# Reading an antibody interface with a Pseudomonas Sel1 repeat protein

Target, a Sel1 repeat family protein from Pseudomonas, possibly a single domain: MRVAEWLLDSPRLSESHNAKHLAGRLLKQPAREGVVAAQSRLGQLMCRECGNARDRRIGQDLLRQAARAGDHRAQVELGLLED

Starting antibody Fv: VH: QVQLPESGPRLVKPSETLSLTCSVSGESINKRSDLWTWIRQHPGKGLEWIGNINYRGGTNYSPSLKTRLTISIDTSKNQFYLRLNSATAADTAVYYCARERLSRDPDDDSGFVMDVWGQGTTVTVSS VL: DIVMTQSPLSLPVTPGEPASISCRSSQSVDDELGYRLLDWYLQKPGQSPQLLIYLGSRRFSGVPDRFSGSGSGTYFTLKISRVEAEDVGVYYCMQLTQNNQTFGQGTKVEIK

Predicted structure:
Amino acid sequence: MRVAEWLLDSPRLSESHNAKHLAGRLLKQPAREGVVAAQSRLGQLMCRECGNARDRRIGQDLLRQAARAGDHRAQVELGLLED
Amino acid sequence: QVQLPESGPRLVKPSETLSLTCSVSGESINKRSDLWTWIRQHPGKGLEWIGNINYRGGTNYSPSLKTRLTISIDTSKNQFYLRLNSATAADTAVYYCARERLSRDPDDDSGFVMDVWGQGTTVTVSS
Amino acid sequence: DIVMTQSPLSLPVTPGEPASISCRSSQSVDDELGYRLLDWYLQKPGQSPQLLIYLGSRRFSGVPDRFSGSGSGTYFTLKISRVEAEDVGVYYCMQLTQNNQTFGQGTKVEIK
């Protein structure tokens, strides 16, 4: 979780494709375990970076789970996707 | 109402390029949330997924068609396209375009699904 | 490609009775997050396909609750608890793992 946050939040790395890819891999286990922040961040990455139907389905469901748990980032992200 | 009419030549000669257009009406194709998809159905047979494209032009292709296949998008014309090179009789089918989009019902567990389909256009590959 | 195999290919039914269609994949369609990447579609006579079930078991909006999906890994089932005359058509499973999607051959449901 913490390394993934550093990759996504670092000003030097936050726009890097490789950093986003690595962060996505690191977020999978916490997201599977139900960590709301991991579900929110991974869902956002999958919906924004995706080029395929699988990532869109998974990412949106992760965002819905996190939003139902009260995560503000996920609530905002779902609103943007519905536009 | 969103509609996805397919158009293009209905007869294609073997070895030539099969080219189709999906014209999206009722909304903009230029949305990050959507995937635009080609699917075909052979005579008397089932559905075959061909590929899709996002609003930035990123594509995914069926591995069996990938070497002959190009899908492209023109957001200024609100259209996306199918090109299949070196056509054979095996490419004879009804061709559908479809939109894959986030479900708008927040109270069910619906996700990103193919929710709108075109009516289909028949393409015959024959000499 | 992941091969999707449906059974039966033809399913004559009596209205009011249950029906069941199976779909088997050549590789697991579960992902590492636990999502079941399998959809079910119905193509009624003369119509374009319509979505019934996605992610293995979730009903699409407006789909009657007599339709249910279950399964995981390589084996999935669509059940209709009480078949109605409007349920006739060809049913397809579809996997969407990785960057490609493949359909099963279809199951034709028709009234006996």

The site is mostly helical and rich in arginine. Target R54, R56 and R57 lie near its middle, with the G51–N52 loop on one side and I58, Q60, D61 and Q65 farther along the helix. VH meets the target's R56 side and reaches L81, while VL covers the I58 side and reaches K28.

Binder residues are marked VH or VL and numbered sequentially along each chain. Every structure and every change in binding here is a model's prediction, not a measurement. Each variant is made from the running best, initially the starting design, and compared with it.

## Around target R56 and R57

Problem: What does VL D39→E do in CDR-L1?

Solution: It is predicted to diminish binding greatly, and the starting design remains the running best. VL D39 forms a salt bridge with target R57. Glutamate keeps the charge but adds a methylene group, and the model cannot place this variant reliably. The new contacts are therefore unknown, but a reasonable inference is that this spot requires the shorter reach of aspartate.

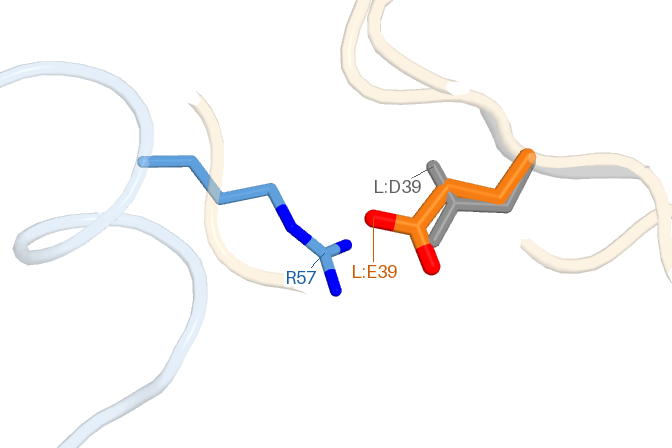
VL D39→E beside target R57, with the variant laid onto the earlier pose; in close-ups the old side chain is gray, the new one orange and target residues blue. These views use one predicted model apiece and draw its polar contacts as dashes; the description keeps to bonds found in a majority of the models.

Problem: How does VH L35→I fare in CDR-H1?

Solution: It ranks worse and is dropped. VH L35 rests against target N52, A53 and R56, whereas the isoleucine variant has no dependable docked position. The two residues are equally large and both hydrophobic, but isoleucine branches closer to the backbone. That shape may fit this patch poorly.

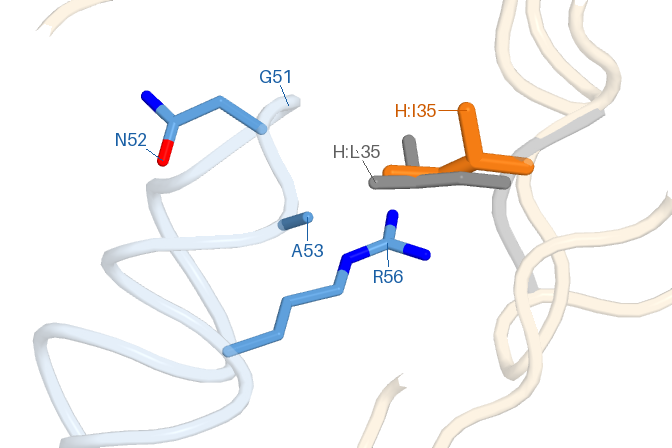
VH L35→I with target G51, N52, A53 and R56.

## VH loops at the edge of the site

Problem: What follows from VH D115→N in CDR-H3?

Solution: The edit is expected to help, and this variant becomes the running best. Neither residue keeps a contact with the target, but the loop's other contacts shift. VH L102 now meets target C47, the VH S103 backbone hydrogen-bonds to target Q60, and the backbone bond to target R68 passes from VH D108 to VH P106. Removing the charge may let the loop settle differently, though the contacts do not establish the cause.

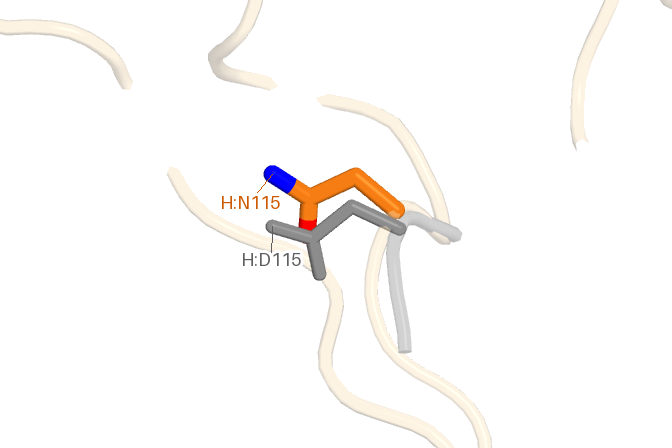
VH D115→N, with no target residue near enough to draw.

Problem: What is the effect of VH D109→E, also in CDR-H3?

Solution: Predicted binding is about the same, so aspartate stays. In this comparison both acids only graze target R64. Such a loose contact probably leaves room for either length.

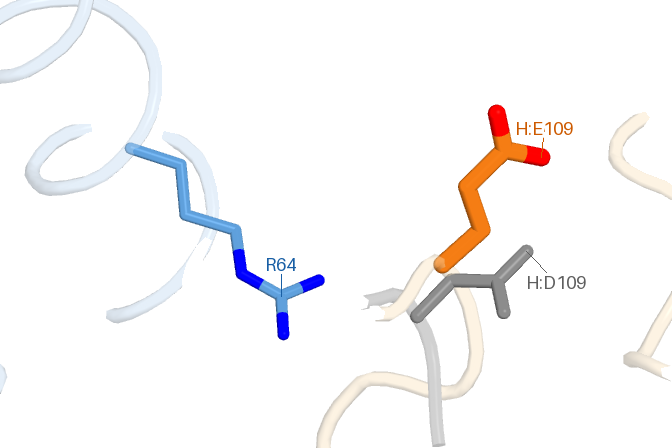
VH D109→E near target R64.

Problem: Where does VH K31→L, in CDR-H1, rank?

Solution: It ranks about level and is not kept. The lysine brushes target E82 and D83, while leucine makes no lasting contact. Elsewhere, VH D109 gains a salt bridge with target R68, and the VH L102 contact with target C47 and VH S103 bond to target Q60 disappear. Although lysine complements the nearby acids, so slight a touch seems to contribute little.

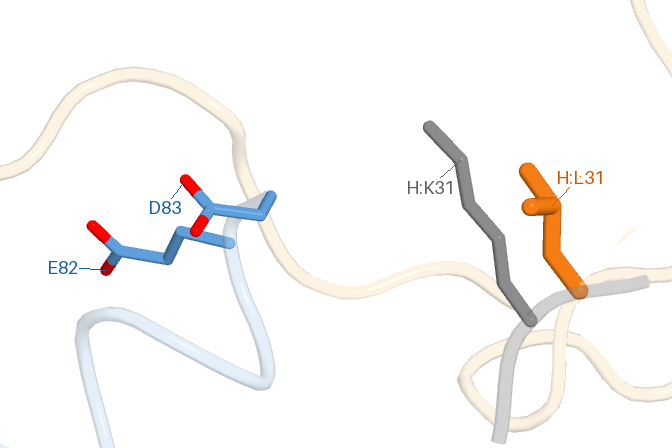
VH K31→L near target E82 and D83.

## CDR-L1 along the target helix

Problem: What happens with VL L37→Y?

Solution: This variant is expected to be a weaker binder, so leucine stays. Both side chains lie against target R54 and I58, but their surroundings change. The VL L96 backbone gains a hydrogen bond to target R54, and VL Q98 gains one to target D55. Meanwhile VL D31 leaves target I58, and VL N99 loses its bond to target N52. The bulkier ring may push neighbouring loops into a less favorable fit, despite the new bonds.

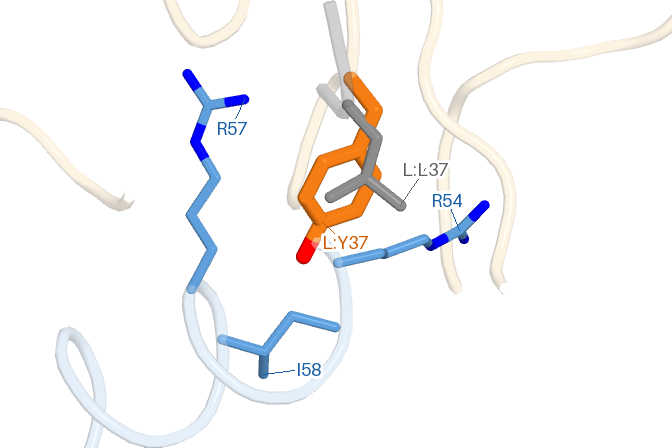
VL L37→Y with target R54, R57 and I58.

Problem: How does VL Y35→H compare?

Solution: It brings a large predicted loss and is set aside. VL Y35 lies against target I58 and D61 and hydrogen-bonds to target D61 and Q65. With histidine, the model finds no trustworthy arrangement of the complex. The smaller ring has no hydroxyl, so it probably cannot both cover the helix surface and reach those polar partners.

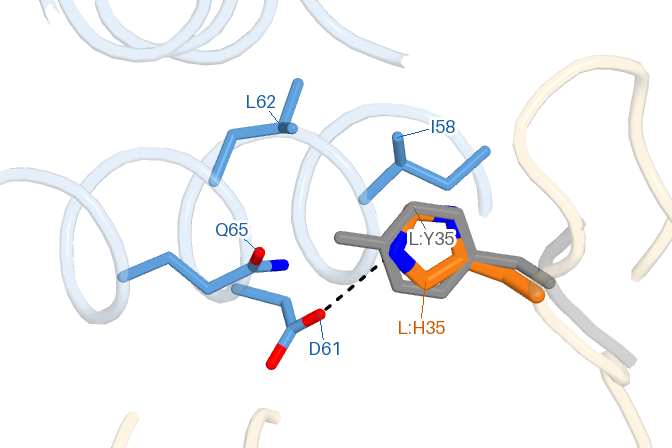
VL Y35→H with target I58, D61, L62 and Q65.

## CDR-H2 beside the target's G51 loop

Problem: What comes of VH N54→D?

Solution: It is predicted to boost binding and joins VH N115 in the running best. Asparagine only skims target G51 and R56, whereas aspartate forms a salt bridge with that arginine. Adding a complementary charge with almost no change in shape is a plausible source of the gain.

Other contacts move too. VH D109 pairs with target R68 but also approaches the like-charged target D61. The VH E100 salt bridge with target R57 is lost, as are the VH L102 contact with target C47 and the VH S103 bond to target Q60.

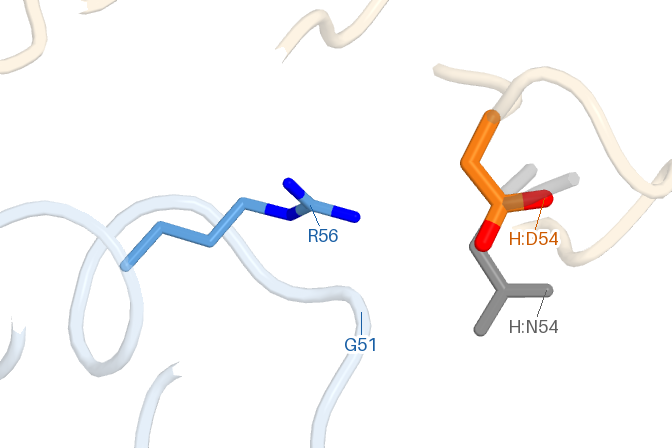
VH N54→D with target G51 and R56.

Problem: What does the same substitution do nearby, as VH N52→D?

Solution: The ranking is essentially unchanged, and the edit is not carried forward. Either residue makes only glancing contact with target G51, which offers no charged partner. Other changes run both ways: for example, VH E100 regains its salt bridge with target R57, while VH L35 loses contact with target G51. An added acid seems to offer little without a basic residue in reach.

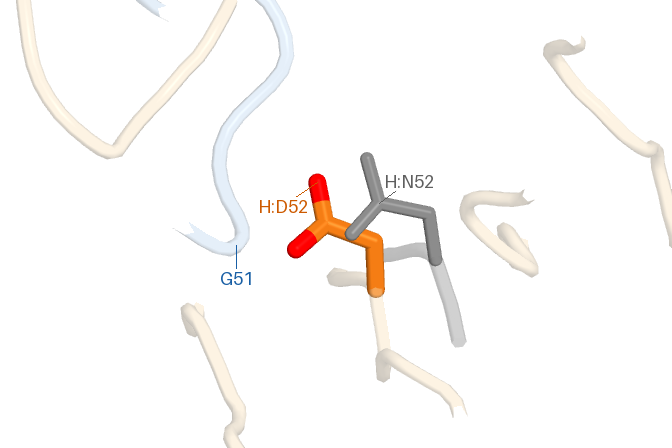
VH N52→D near target G51.

Problem: And how does VH N60→D fare?

Solution: It is expected neither to help nor to hurt, so asparagine stays. VH N60 hydrogen-bonds to the backbone of target G51 and rests against target N52. Aspartate, which lacks the amide's hydrogen-bond donor, merely brushes both. VH F112 also leaves target A53, and VL N99 loses its bond to target N52. These losses may be offset as the VH P106 backbone bonds to target R68 and VH D109 moves away from target D61.

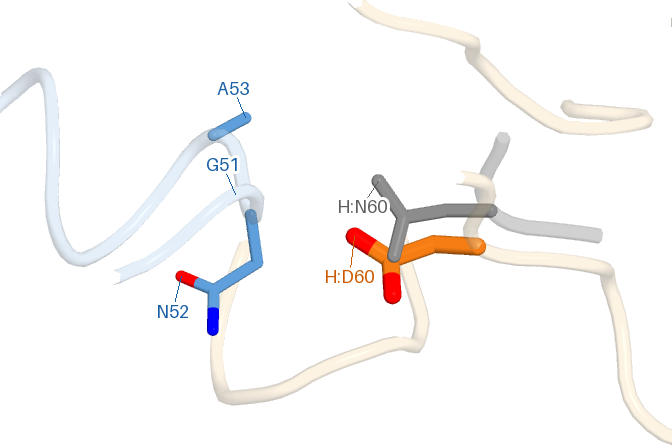
VH N60→D with target G51, N52 and A53.

## Within CDR-H3

Problem: What is the result of VH F112→N?

Solution: The variant ranks about the same, and phenylalanine is retained. VH F112 lies across target A53, R56, R57 and Q60, and its backbone hydrogen-bonds to that R57. Asparagine holds none of these contacts. However, VH E100 pairs with target R57, VH L102 settles against target R56, VH S103 bonds to target Q60, and VH D109 leaves its like-charged neighbour, target D61. The rest of the loop appears to compensate.

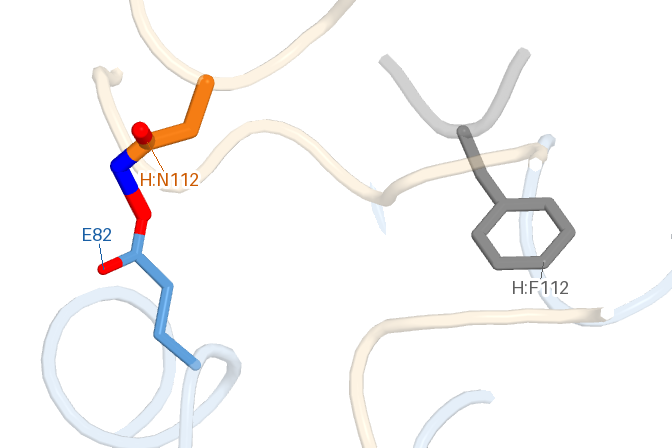
VH F112→N with target E82, the old binder laid onto the new pose.

Problem: What does VH R101→G do?

Solution: It gives a predicted gain and enters the running best, alongside VH D54 and N115. Neither arginine nor glycine has a persistent target contact. VH D109 moves away from target D61, while VH L35 loses contact with target G51 and the VH D108 backbone loses a bond to target R64. The contacts give no clear explanation. Glycine may free the loop to bend, or shedding a positive charge may suit this arginine-rich site.

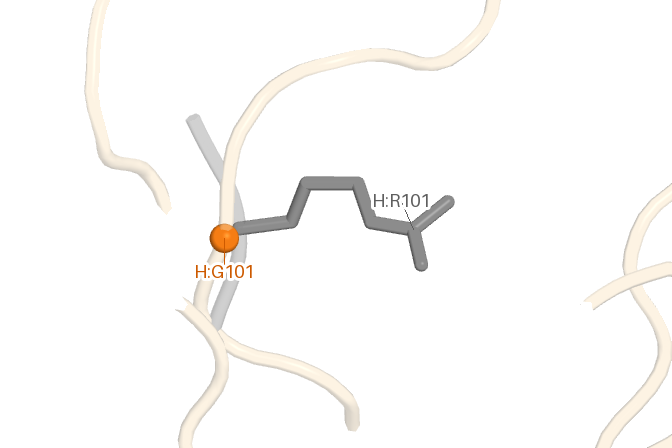
VH R101→G, with no target residue near enough to draw.

Problem: How does VH F112→L compare with this running best?

Solution: It is expected to hurt and is not kept. Leucine preserves the backbone bond to target R57 but loses the ring's close fit against target A53, R56 and R57. New contacts, from VH R104 to target G79 and from the VH P106 backbone to target R68, apparently do not make up for this.

Since asparagine is tolerated here, an aromatic ring cannot be called essential. The cost may depend on whether the loop covers the vacated surface, as it seems to with asparagine. The two edits also have different backgrounds, as only this one includes VH G101.

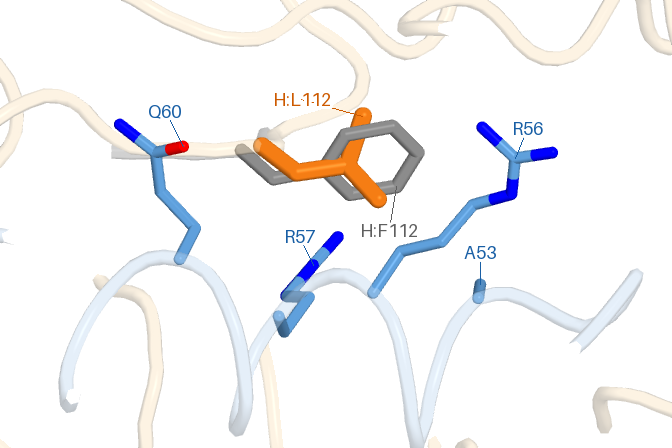
VH F112→L with target A53, R56, R57 and Q60.

Problem: What changes with VH D108→I?

Solution: Predicted binding holds steady, and aspartate stays. Neither residue engages the target consistently in this background. That is probably why even a switch from charged to hydrophobic makes little difference.

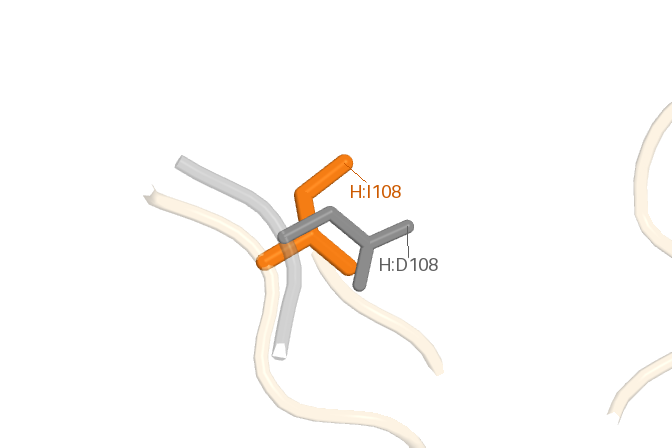
VH D108→I, with no target residue near enough to draw.

## Around the rim

Problem: How does VH G58→N, in CDR-H2, rank?

Solution: It ranks level with the running best and is not adopted. Both glycine and asparagine stay clear of the target. The loop seems to accept a side chain here, but the added amide finds no target partner.

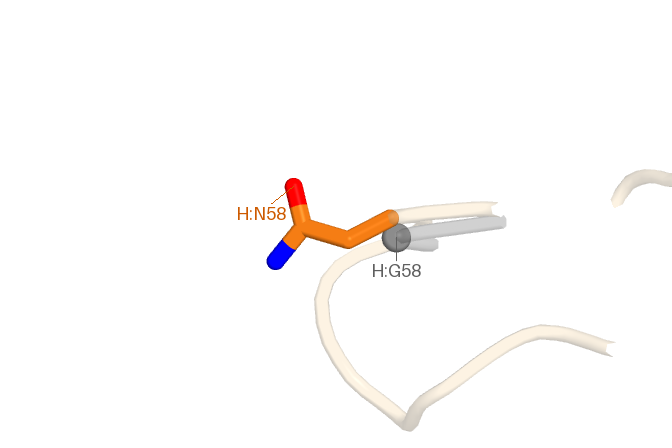
VH G58→N, with no target residue near enough to draw.

Problem: What follows from VH D34→T in CDR-H1?

Solution: No real change in binding is predicted, so aspartate remains. Both residues just graze target R56. The salt bridge between VH D54 and that arginine disappears without an evident cost, a reason for caution in crediting that bridge alone for the earlier gain.

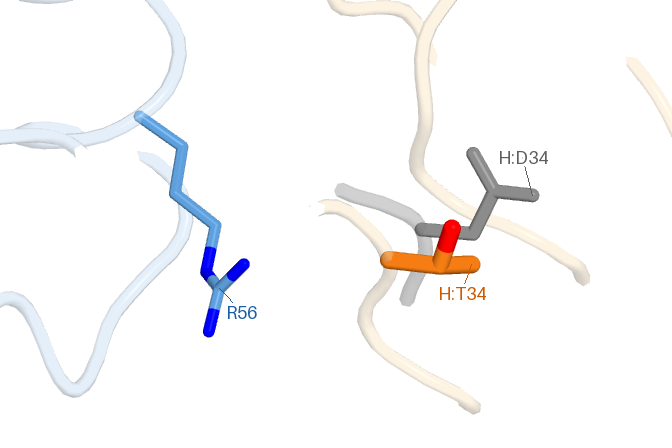
VH D34→T near target R56.

Problem: What is the effect of VL T97→V in CDR-L3?

Solution: The predicted effect is neutral, and threonine stays. It makes only light contact with target R54, whereas the valine variant hydrogen-bonds to that arginine through its backbone. The side chains are similar in shape, and the extra bond brings no evident advantage.

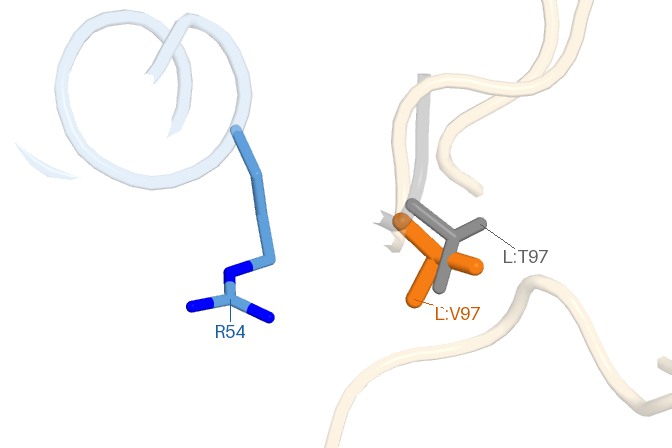
VL T97→V near target R54.

## What this target wants from a binder

The best design overall carries VH N54→D / VH R101→G / VH D115→N, with VL unchanged. It ranks far better than the start, although its predicted interface is only moderately certain.

Final design: VH: QVQLPESGPRLVKPSETLSLTCSVSGESINKRSDLWTWIRQHPGKGLEWIGNIDYRGGTNYSPSLKTRLTISIDTSKNQFYLRLNSATAADTAVYYCAREGLSRDPDDDSGFVMNVWGQGTTVTVSS VL: DIVMTQSPLSLPVTPGEPASISCRSSQSVDDELGYRLLDWYLQKPGQSPQLLIYLGSRRFSGVPDRFSGSGSGTYFTLKISRVEAEDVGVYYCMQLTQNNQTFGQGTKVEIK

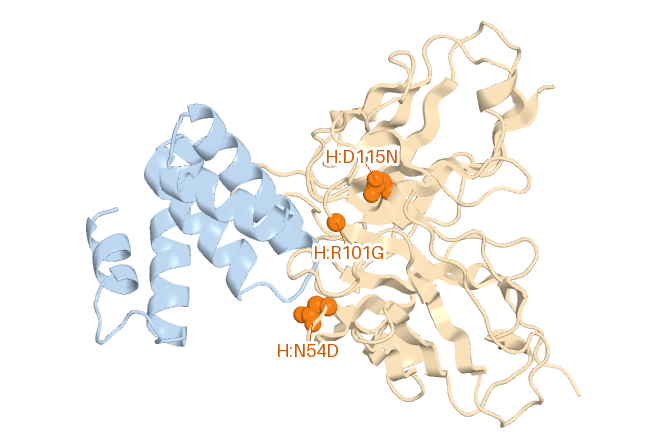
The whole final complex, with the target pale blue, the binder pale orange and the side chains that differ from the start shown as orange spheres.

The predictions favor short acids placed against the central arginines: VL D39 at target R57 and VH D54 at target R56. They favor tyrosine at VL 35, covering target I58 and bonding to target D61 and Q65. Leucine is preferred at VH 35, against target N52, A53 and R56, and at VL 37, against target R54 and I58. At VH 112, phenylalanine beats leucine, though asparagine is tolerated in an earlier background. Away from direct contact, the predictions favor glycine at VH 101 and neutral asparagine at VH 115, possibly through the shape of CDR-H3.

Salt bridges from VL E32 to target K28 and from VL R58 to target D61 also persist in the final model, but no edit tests them.

The edits to avoid are those that alter closely fitted side chains: a longer acid at VL 39, a smaller ring at VL 35, more bulk at VL 37 or different branching at VH 35. Even conservative substitutions are predicted to diminish binding there, while acids added without a charged partner and the edits tried around the rim offer no predicted gain.